The target is a polymerase beta nucleotidyltransferase domain-containing protein from Bacteria candidate phyla.

Target sequence: MSKADVKKIVKKYAKNLHKSDFPFSAIYLFGSHVTGKARKWSDIDVAVISNKLKGNKEKNILRLWQLRRDIDTRIEPLGFTVREFQNDEDPMVYEIRKTGIRIM

Starting nanobody, numbered sequentially along the chain: QVQLVESGGGVVQPGRSLRLSCAASGFTFRYRTMGWYRQAPGKQRELVASIFAQVSLTNYADSVKGRFTISRDNSKNTMYLQMNSLKPEDTAVYYCARIRGTPDYDDAEYAYWGQGTQVTVSS

Predicted complex (target, then binder):
Amino acid sequence: MSKADVKKIVKKYAKNLHKSDFPFSAIYLFGSHVTGKARKWSDIDVAVISNKLKGNKEKNILRLWQLRRDIDTRIEPLGFTVREFQNDEDPMVYEIRKTGIRIM
Amino acid sequence: QVQLVESGGGVVQPGRSLRLSCAASGFTFRYRTMGWYRQAPGKQRELVASIFAQVSLTNYADSVKGRFTISRDNSKNTMYLQMNSLKPEDTAVYYCARIRGTPDYDDAEYAYWGQGTQVTVSS
Repeated sequence: MSKADVKKIVKKYAKNLHKSDFPFSAIYLFGSHVTGKARKWSDIDVAVISNKLKGNKEKNILRLWQLRRDIDTRIEPLGFTVREFQNDEDPMVYEIRKTGIRIM
Repeated sequence: QVQLVESGGGVVQPGRSLRLSCAASGFTFRYRTMGWYRQAPGKQRELVASIFAQVSLTNYADSVKGRFTISRDNSKNTMYLQMNSLKPEDTAVYYCARIRGTPDYDDAEYAYWGQGTQVTVSS
């Protein structure tokens, strides 16, 4: 699966979030599909930056997982509020900001 | 490299308790969905419990609901399975796993597995 194919999948996921009233400020692709280490069956690691996660974070994280089902089940979403995504002391945030590709 | 090391198995009488531990290294533990699988002789591995990334949402096999509790300590990169009211049918090798996605998608081919720890429940 090419990086271009993965980007198309992530864009479809983003459109599904929008259609489903899940607002977001940004969506990043990160992990093995960005670093060139991906295998055919590798996870599609996606960061969703959204202040909807300020309210009832557990429900909204689960919603991100629910909304991948009709798109591609390899998508593994991580959710961050805008403030959380500004915290470079979080190693995952640092990795995404340093190596990730902004899709939306 | 990803490493998952289980401990805490043993032989116990029915009705007793055990606590399993899984020490994880080689990845950012707190951002990965983790789980416990078990395999009895002659059977396929089955998901026992899972704990989602980022949130304290858990899922359990029907056969263990109310008896088993999965938990994680992200500061120690360790996952636990508290097993109460053990029954002979809980006898199996228990495996710590890094799970792809949610329990709705059994993607064991892509999960990382530990070596397993034996739990035997017998009189």

All structures and binding changes here come from computational prediction, not measurement.

## Round 1: position 105

What does Y105D do in the binder's CDR3 loop?

Result: Predicted binding is about the same, and the starting design remains the parent. Tyrosine rests against target T73, whereas aspartate forms salt bridges with target R68 and R69. Exchanging packing for charge pairing appears to be an even trade.

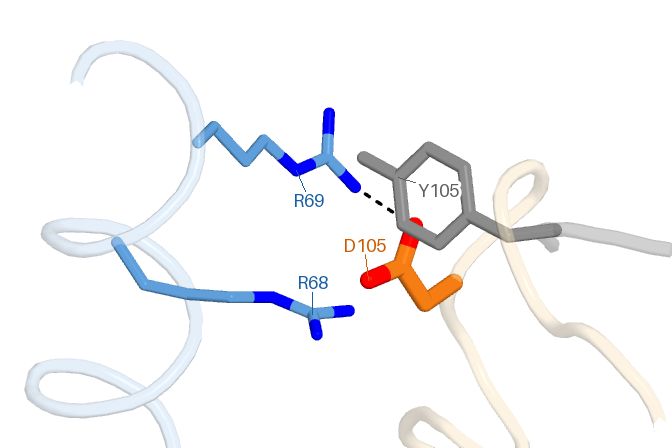
Y105D near target R68 and R69, with the old binder overlaid on the new pose, the old side chain gray, the new one orange and target residues blue. Only one of the repeated predictions is pictured each time, with dashes for its possible hydrogen bonds; the text goes by what most predictions agree on, which may be fewer bonds.

## Round 2: glycine at 105

What if Y105G removes that side chain altogether?

Result: The mutation is predicted to be tolerated, with no gain, and is not kept. Glycine gives up target T73 and finds no lasting partner, suggesting that the tyrosine contributes little.

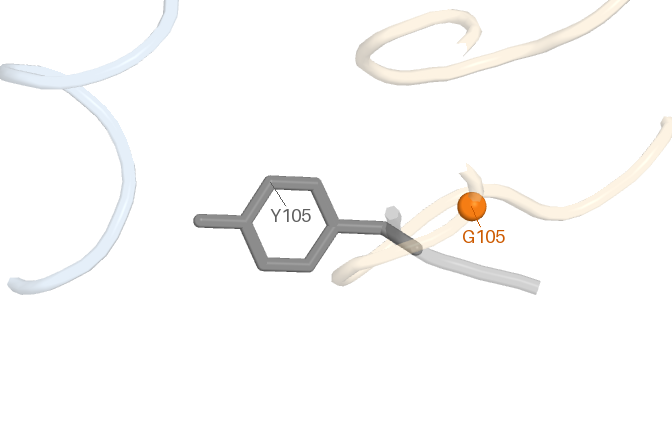
Y105G, with the old binder overlaid on the new pose.

## Round 3: position 52

How does F52L in CDR2 fare?

Result: Predicted binding is stronger, and this variant becomes the parent. Phenylalanine lies against target L62, while leucine meets W65 on the same helix. Binder V55 also reaches target K57, and the backbone of binder S56 hydrogen-bonds to target E58. A smaller hydrophobic residue may let the loop settle more closely.

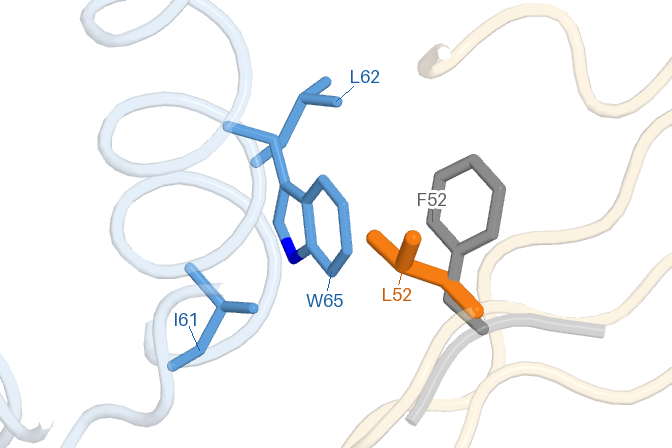
F52L beside target I61, L62 and W65.

## Round 4: positions 52 and 102

What happens with L52F+T102D, spanning CDR2 and CDR3?

Result: The pair is expected to hurt and is dropped. Binder T102 only grazes target R68, while D102 forms salt bridges with R68 and R69. However, phenylalanine returns to target L62, and the CDR2 contacts gained in round 3 disappear. That reversal probably contributes, leaving the aspartate's own effect unclear.

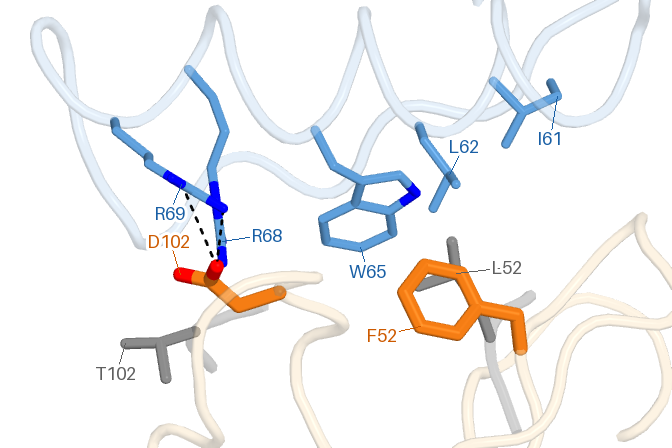
L52F+T102D with target I61, L62, W65, R68 and R69.

## Round 5: positions 56 and 99

How does S56A+I99N, in the same two loops, compare?

Result: Predicted binding is weaker, so the parent stays. Binder position 56 loses its backbone hydrogen bond to target E58, and position 99 swaps a faint contact with target E76 for one with D43. Packing between binder T28 and target M92, and between binder V55 and target K57, also goes. Neither mutation can be blamed alone.

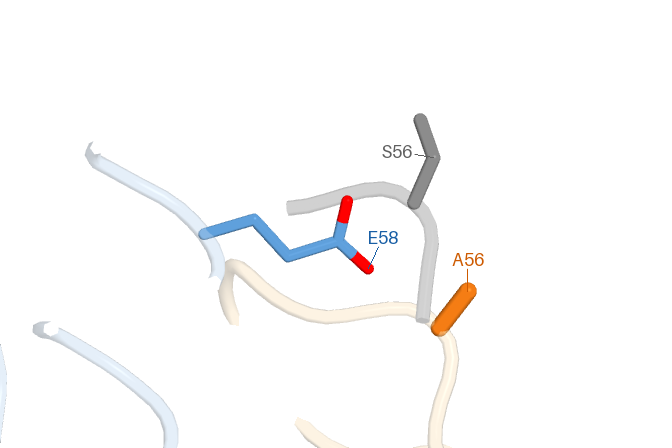
S56A beside target E58.

## Round 6: position 31

What is the effect of Y31S in CDR1?

Result: It is predicted to be damaging and is discarded. Tyrosine nestles against target L78, F80, D90 and M92 and hydrogen-bonds to D90. Serine keeps only L78 and is probably too short to span this largely hydrophobic patch. A new salt bridge from binder R32 to target D43 does not compensate.

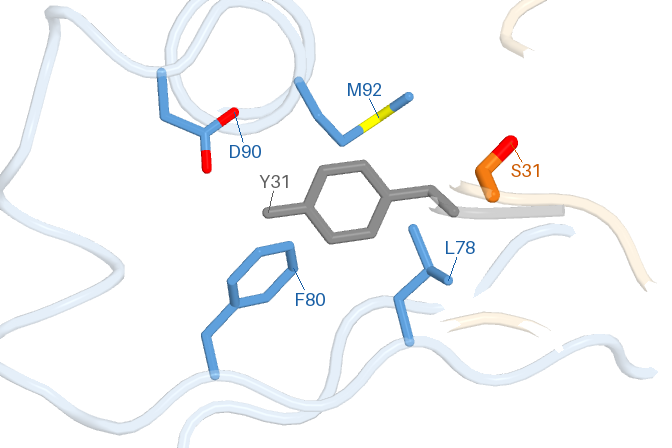
Y31S with target L78, F80, D90 and M92.

## Round 7: position 101

Does G101D in CDR3 help or hurt?

Result: It is expected to hurt, so glycine stays. The glycine skims target D43, W65, R68 and E76, while aspartate forms salt bridges with target R68 and R69. Elsewhere, binder Y31 stops packing against target D90, and binder S56 loses its bond to target E58. Accommodating the aspartate may disturb the wider fit.

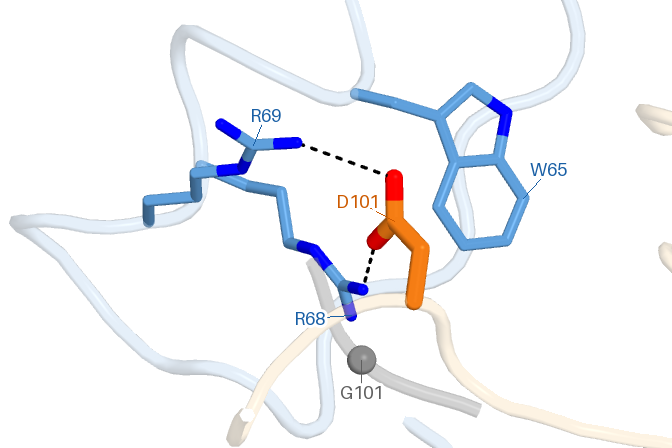
G101D near target W65, R68 and R69, with the old binder overlaid on the new pose.

## Round 8: positions 52 and 102 again

What about L52M+T102Y?

Result: Predicted binding is weaker, and neither mutation is kept. Methionine touches target L62 as well as W65, and tyrosine brushes those same residues instead of R68. Binder V55 loses target K57, but the contacts do not clearly explain the decline.

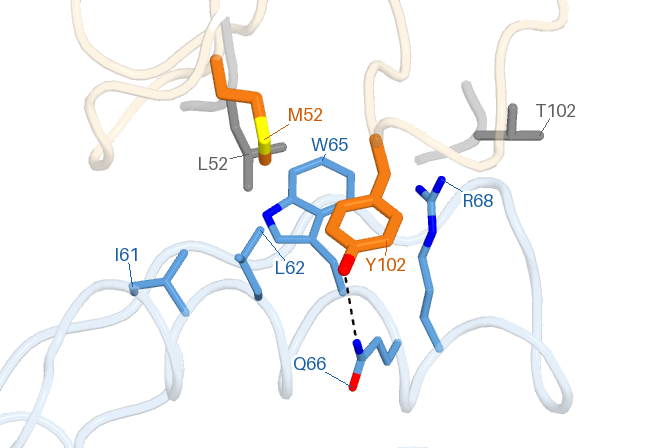
L52M+T102Y with target I61, L62, W65, Q66 and R68.

## Round 9: tryptophan at 31

How does the larger ring of Y31W fare?

Result: It is predicted to be highly damaging, and tyrosine stays. Tryptophan keeps target M92 and reaches E95, but loses L78, F80 and the hydrogen bond to D90. It seems too bulky to sit where tyrosine does.

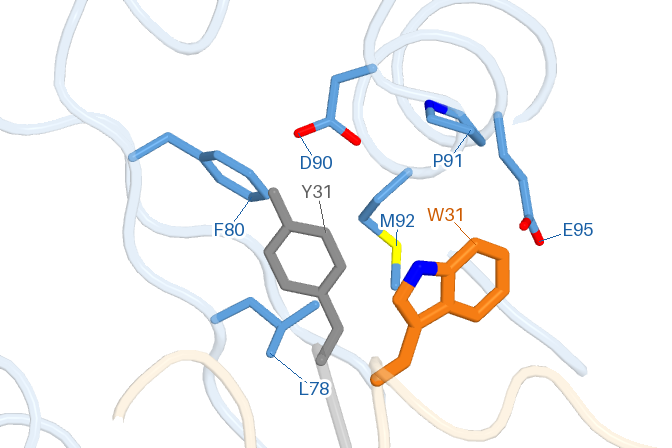
Y31W with target L78, F80, D90, P91, M92 and E95.

## Round 10: positions 55 and 100

What does V55I+R100G do across CDR2 and CDR3?

Result: The combination is expected to hurt and is set aside. Isoleucine keeps target E58 and I61 and trades K57 for L62, while glycine forfeits the arginine's salt bridge to target D43. Losing that charge pair is a plausible cause, though neither mutation is tested alone.

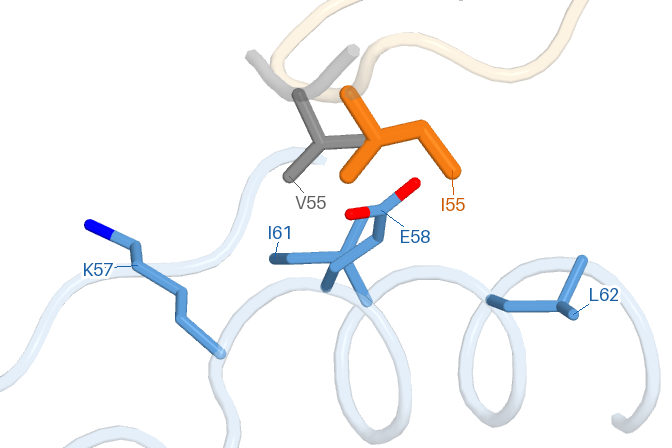
V55I with target K57, E58, I61 and L62.

## Round 11: position 103

Does P103G in CDR3 make a difference?

Result: It is predicted to be roughly neutral, so the parent stands. Proline only brushes target W65, and glycine makes no stable contact, which fits a peripheral position. Binder S56 loses its bond to target E58 without evident cost.

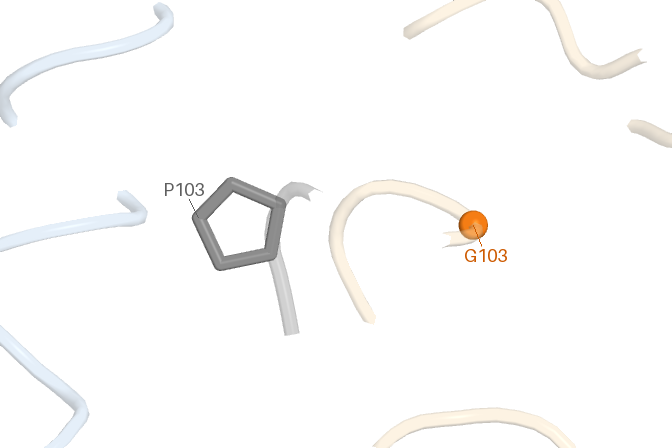
P103G, with the old binder overlaid on the new pose.

## Round 12: position 54

What follows from Q54D in CDR2?

Result: Predicted binding is far weaker, and glutamine is retained. It lies against target strand residues L78 and G79 and hydrogen-bonds to the G79 backbone. The aspartate variant cannot be placed reliably, so its contacts are unknown. Being shorter, charged and unable to donate a side-chain hydrogen bond, aspartate may suit this strand poorly.

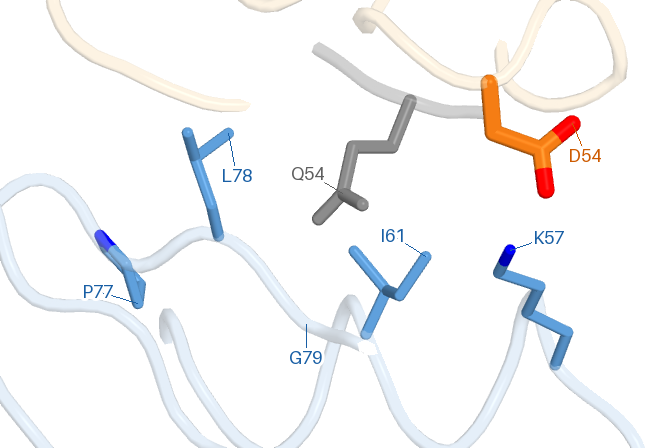
Q54D with target K57, I61, P77, L78 and G79.

## Round 13: threonine at 55

What does the hydroxyl introduced by V55T change?

Result: The mutation is predicted to be advantageous and joins F52L in the parent. Threonine keeps target E58 and I61 but lets go of K57. Binder S56 adds a hydrogen bond to target E58, and binder Q54 trades packing against target G79 for I61. A polar residue of valine's size may better suit the surroundings of the charged E58.

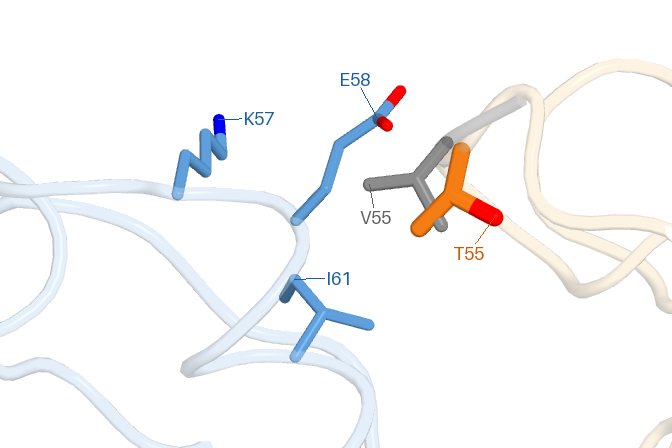
V55T beside target K57, E58 and I61.

## Round 14: tyrosine at 55

How does T55Y compare?

Result: Predicted binding is much weaker, so threonine stays. Tyrosine leaves target E58, rests against K57 and I61, and hydrogen-bonds to E84 and the G79 backbone. The binder shifts, and its T28, R30 and Y31 lose contacts with target M92, D90 and L78, respectively. The large ring apparently makes its own bonds at the expense of CDR1's placement.

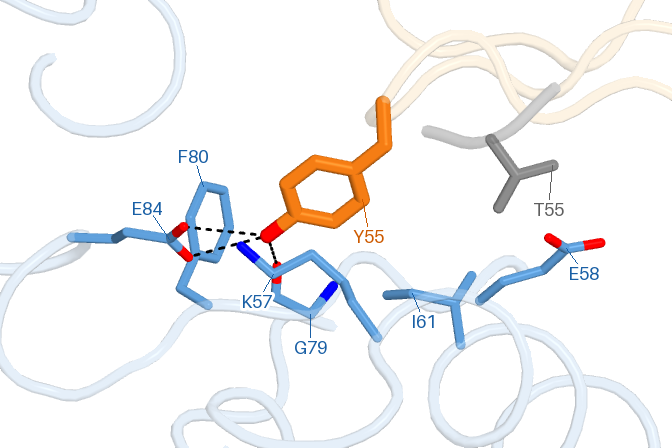
T55Y with target K57, E58, I61, G79, F80 and E84.

## Round 15: phenylalanine at 31

What happens when Y31F removes only a hydroxyl?

Result: This is expected to hurt greatly, and the parent is unchanged. Phenylalanine retains target L78 and M92 but loses F80 and D90, including the hydrogen bond. The hydroxyl probably both anchors to D90 and positions the ring.

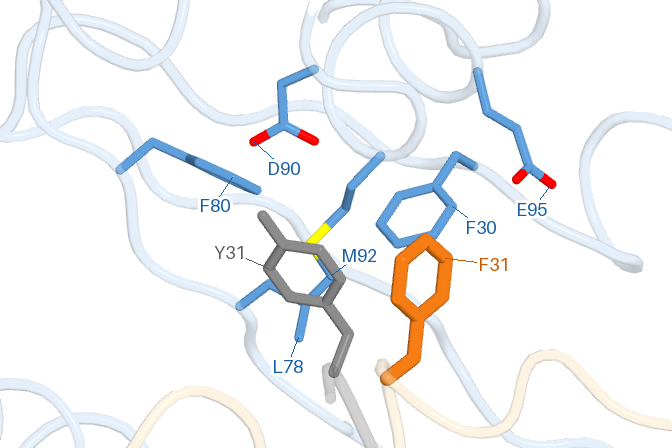
Y31F with target F30, L78, F80, D90, M92 and E95.

## Round 16: positions 28 and 30

What comes of T28Y+R30W in CDR1?

Result: The pair is expected to help, and both mutations enter the parent. Threonine touches target M92, whereas tyrosine covers P91 too. Tryptophan gives up the arginine's salt bridge to target D90 and has no consistent partner. Broader hydrophobic packing at 28 may explain the gain, but the two effects cannot be separated.

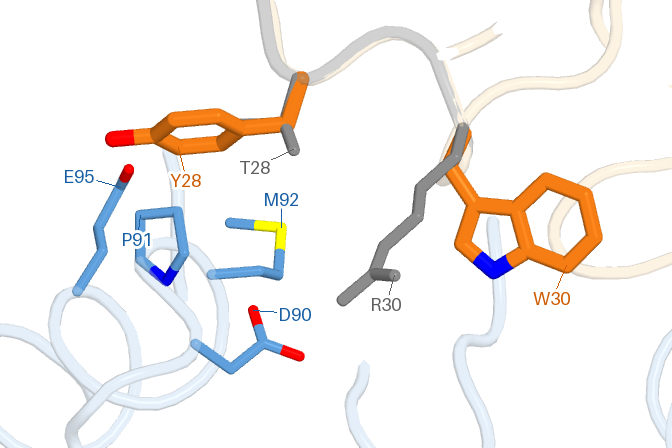
T28Y+R30W with target D90, P91, M92 and E95.

## Round 17: positions 99 and 107

How does CDR3 respond to I99R+D107Y?

Result: Predicted binding weakens, and both are dropped. Arginine, like isoleucine, only grazes target E76, adding a faint contact with D43. Tyrosine loses the aspartate's marginal contacts with target R68 and R69, and binder T102 comes away from target W65. Making the loop more positive near those arginines may be unfavorable, though the cause is uncertain.

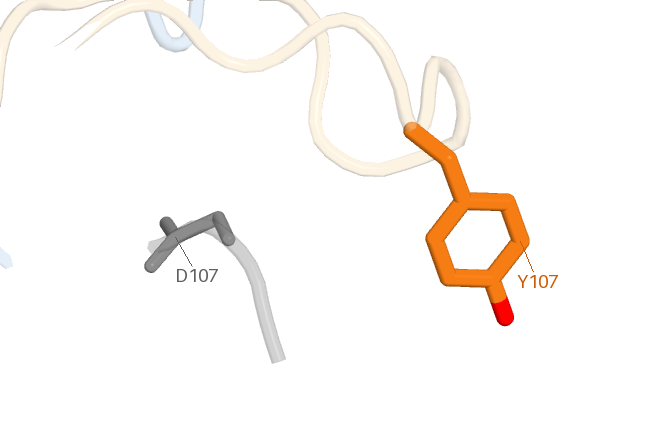
D107Y, with the old binder overlaid on the new pose.

## Round 18: position 110

What does Y110F do in CDR3?

Result: Predicted binding is essentially unchanged, and the mutation is not adopted. Tyrosine packs against and hydrogen-bonds to target W41, while phenylalanine holds no steady contact. This hydroxyl therefore seems far less important than that of binder Y31.

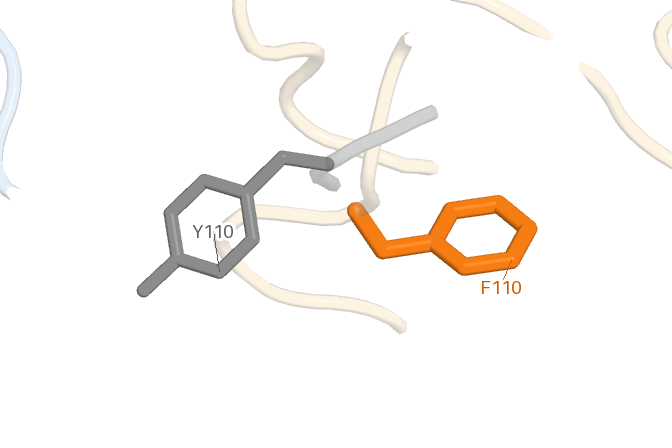
Y110F, with the old binder overlaid on the new pose.

## The resulting design

The highest-ranked variant carries T28Y+R30W+F52L+V55T, and its predicted binding is far stronger than that of the starting design.

Final sequence: QVQLVESGGGVVQPGRSLRLSCAASGFYFWYRTMGWYRQAPGKQRELVASILAQTSLTNYADSVKGRFTISRDNSKNTMYLQMNSLKPEDTAVYYCARIRGTPDYDDAEYAYWGQGTQVTVSS

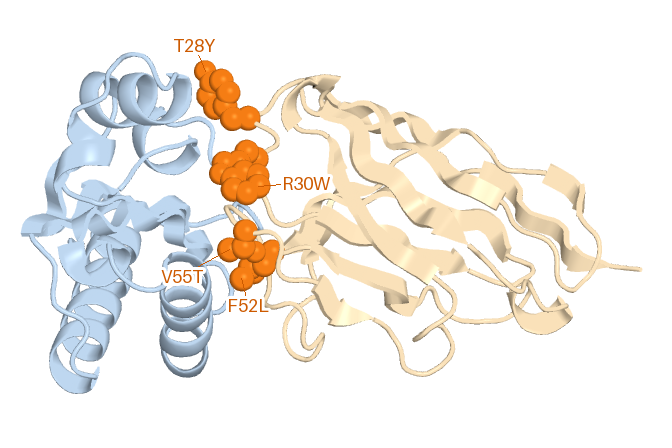
The whole final complex, with the target pale blue, the binder pale orange and side chains that differ from the start as orange spheres.

## What does this target want from a binder?

The predictions most clearly favor tyrosine at binder position 31, with its ring against target L78, F80 and M92 and its hydroxyl bonded to D90, and glutamine at binder position 54, bonded to the target G79 backbone. Along the target helix from E58 to W65, they favor binder leucine at 52 and a small, polar threonine at 55. Binder Y28, covering target P91 and M92, is favored together with W30. Binder R32 and R100 supply positive charge to target D45, E76 and D43, although neither is tested alone.

Binder positions 103, 105 and 110 tolerate the substitutions tried. The predictions argue against serine, phenylalanine or tryptophan at 31, aspartate at 54 and a bulky ring at 55. Adding aspartates to CDR3 creates salt bridges with target R68 and R69, yet no such variant improves predicted binding.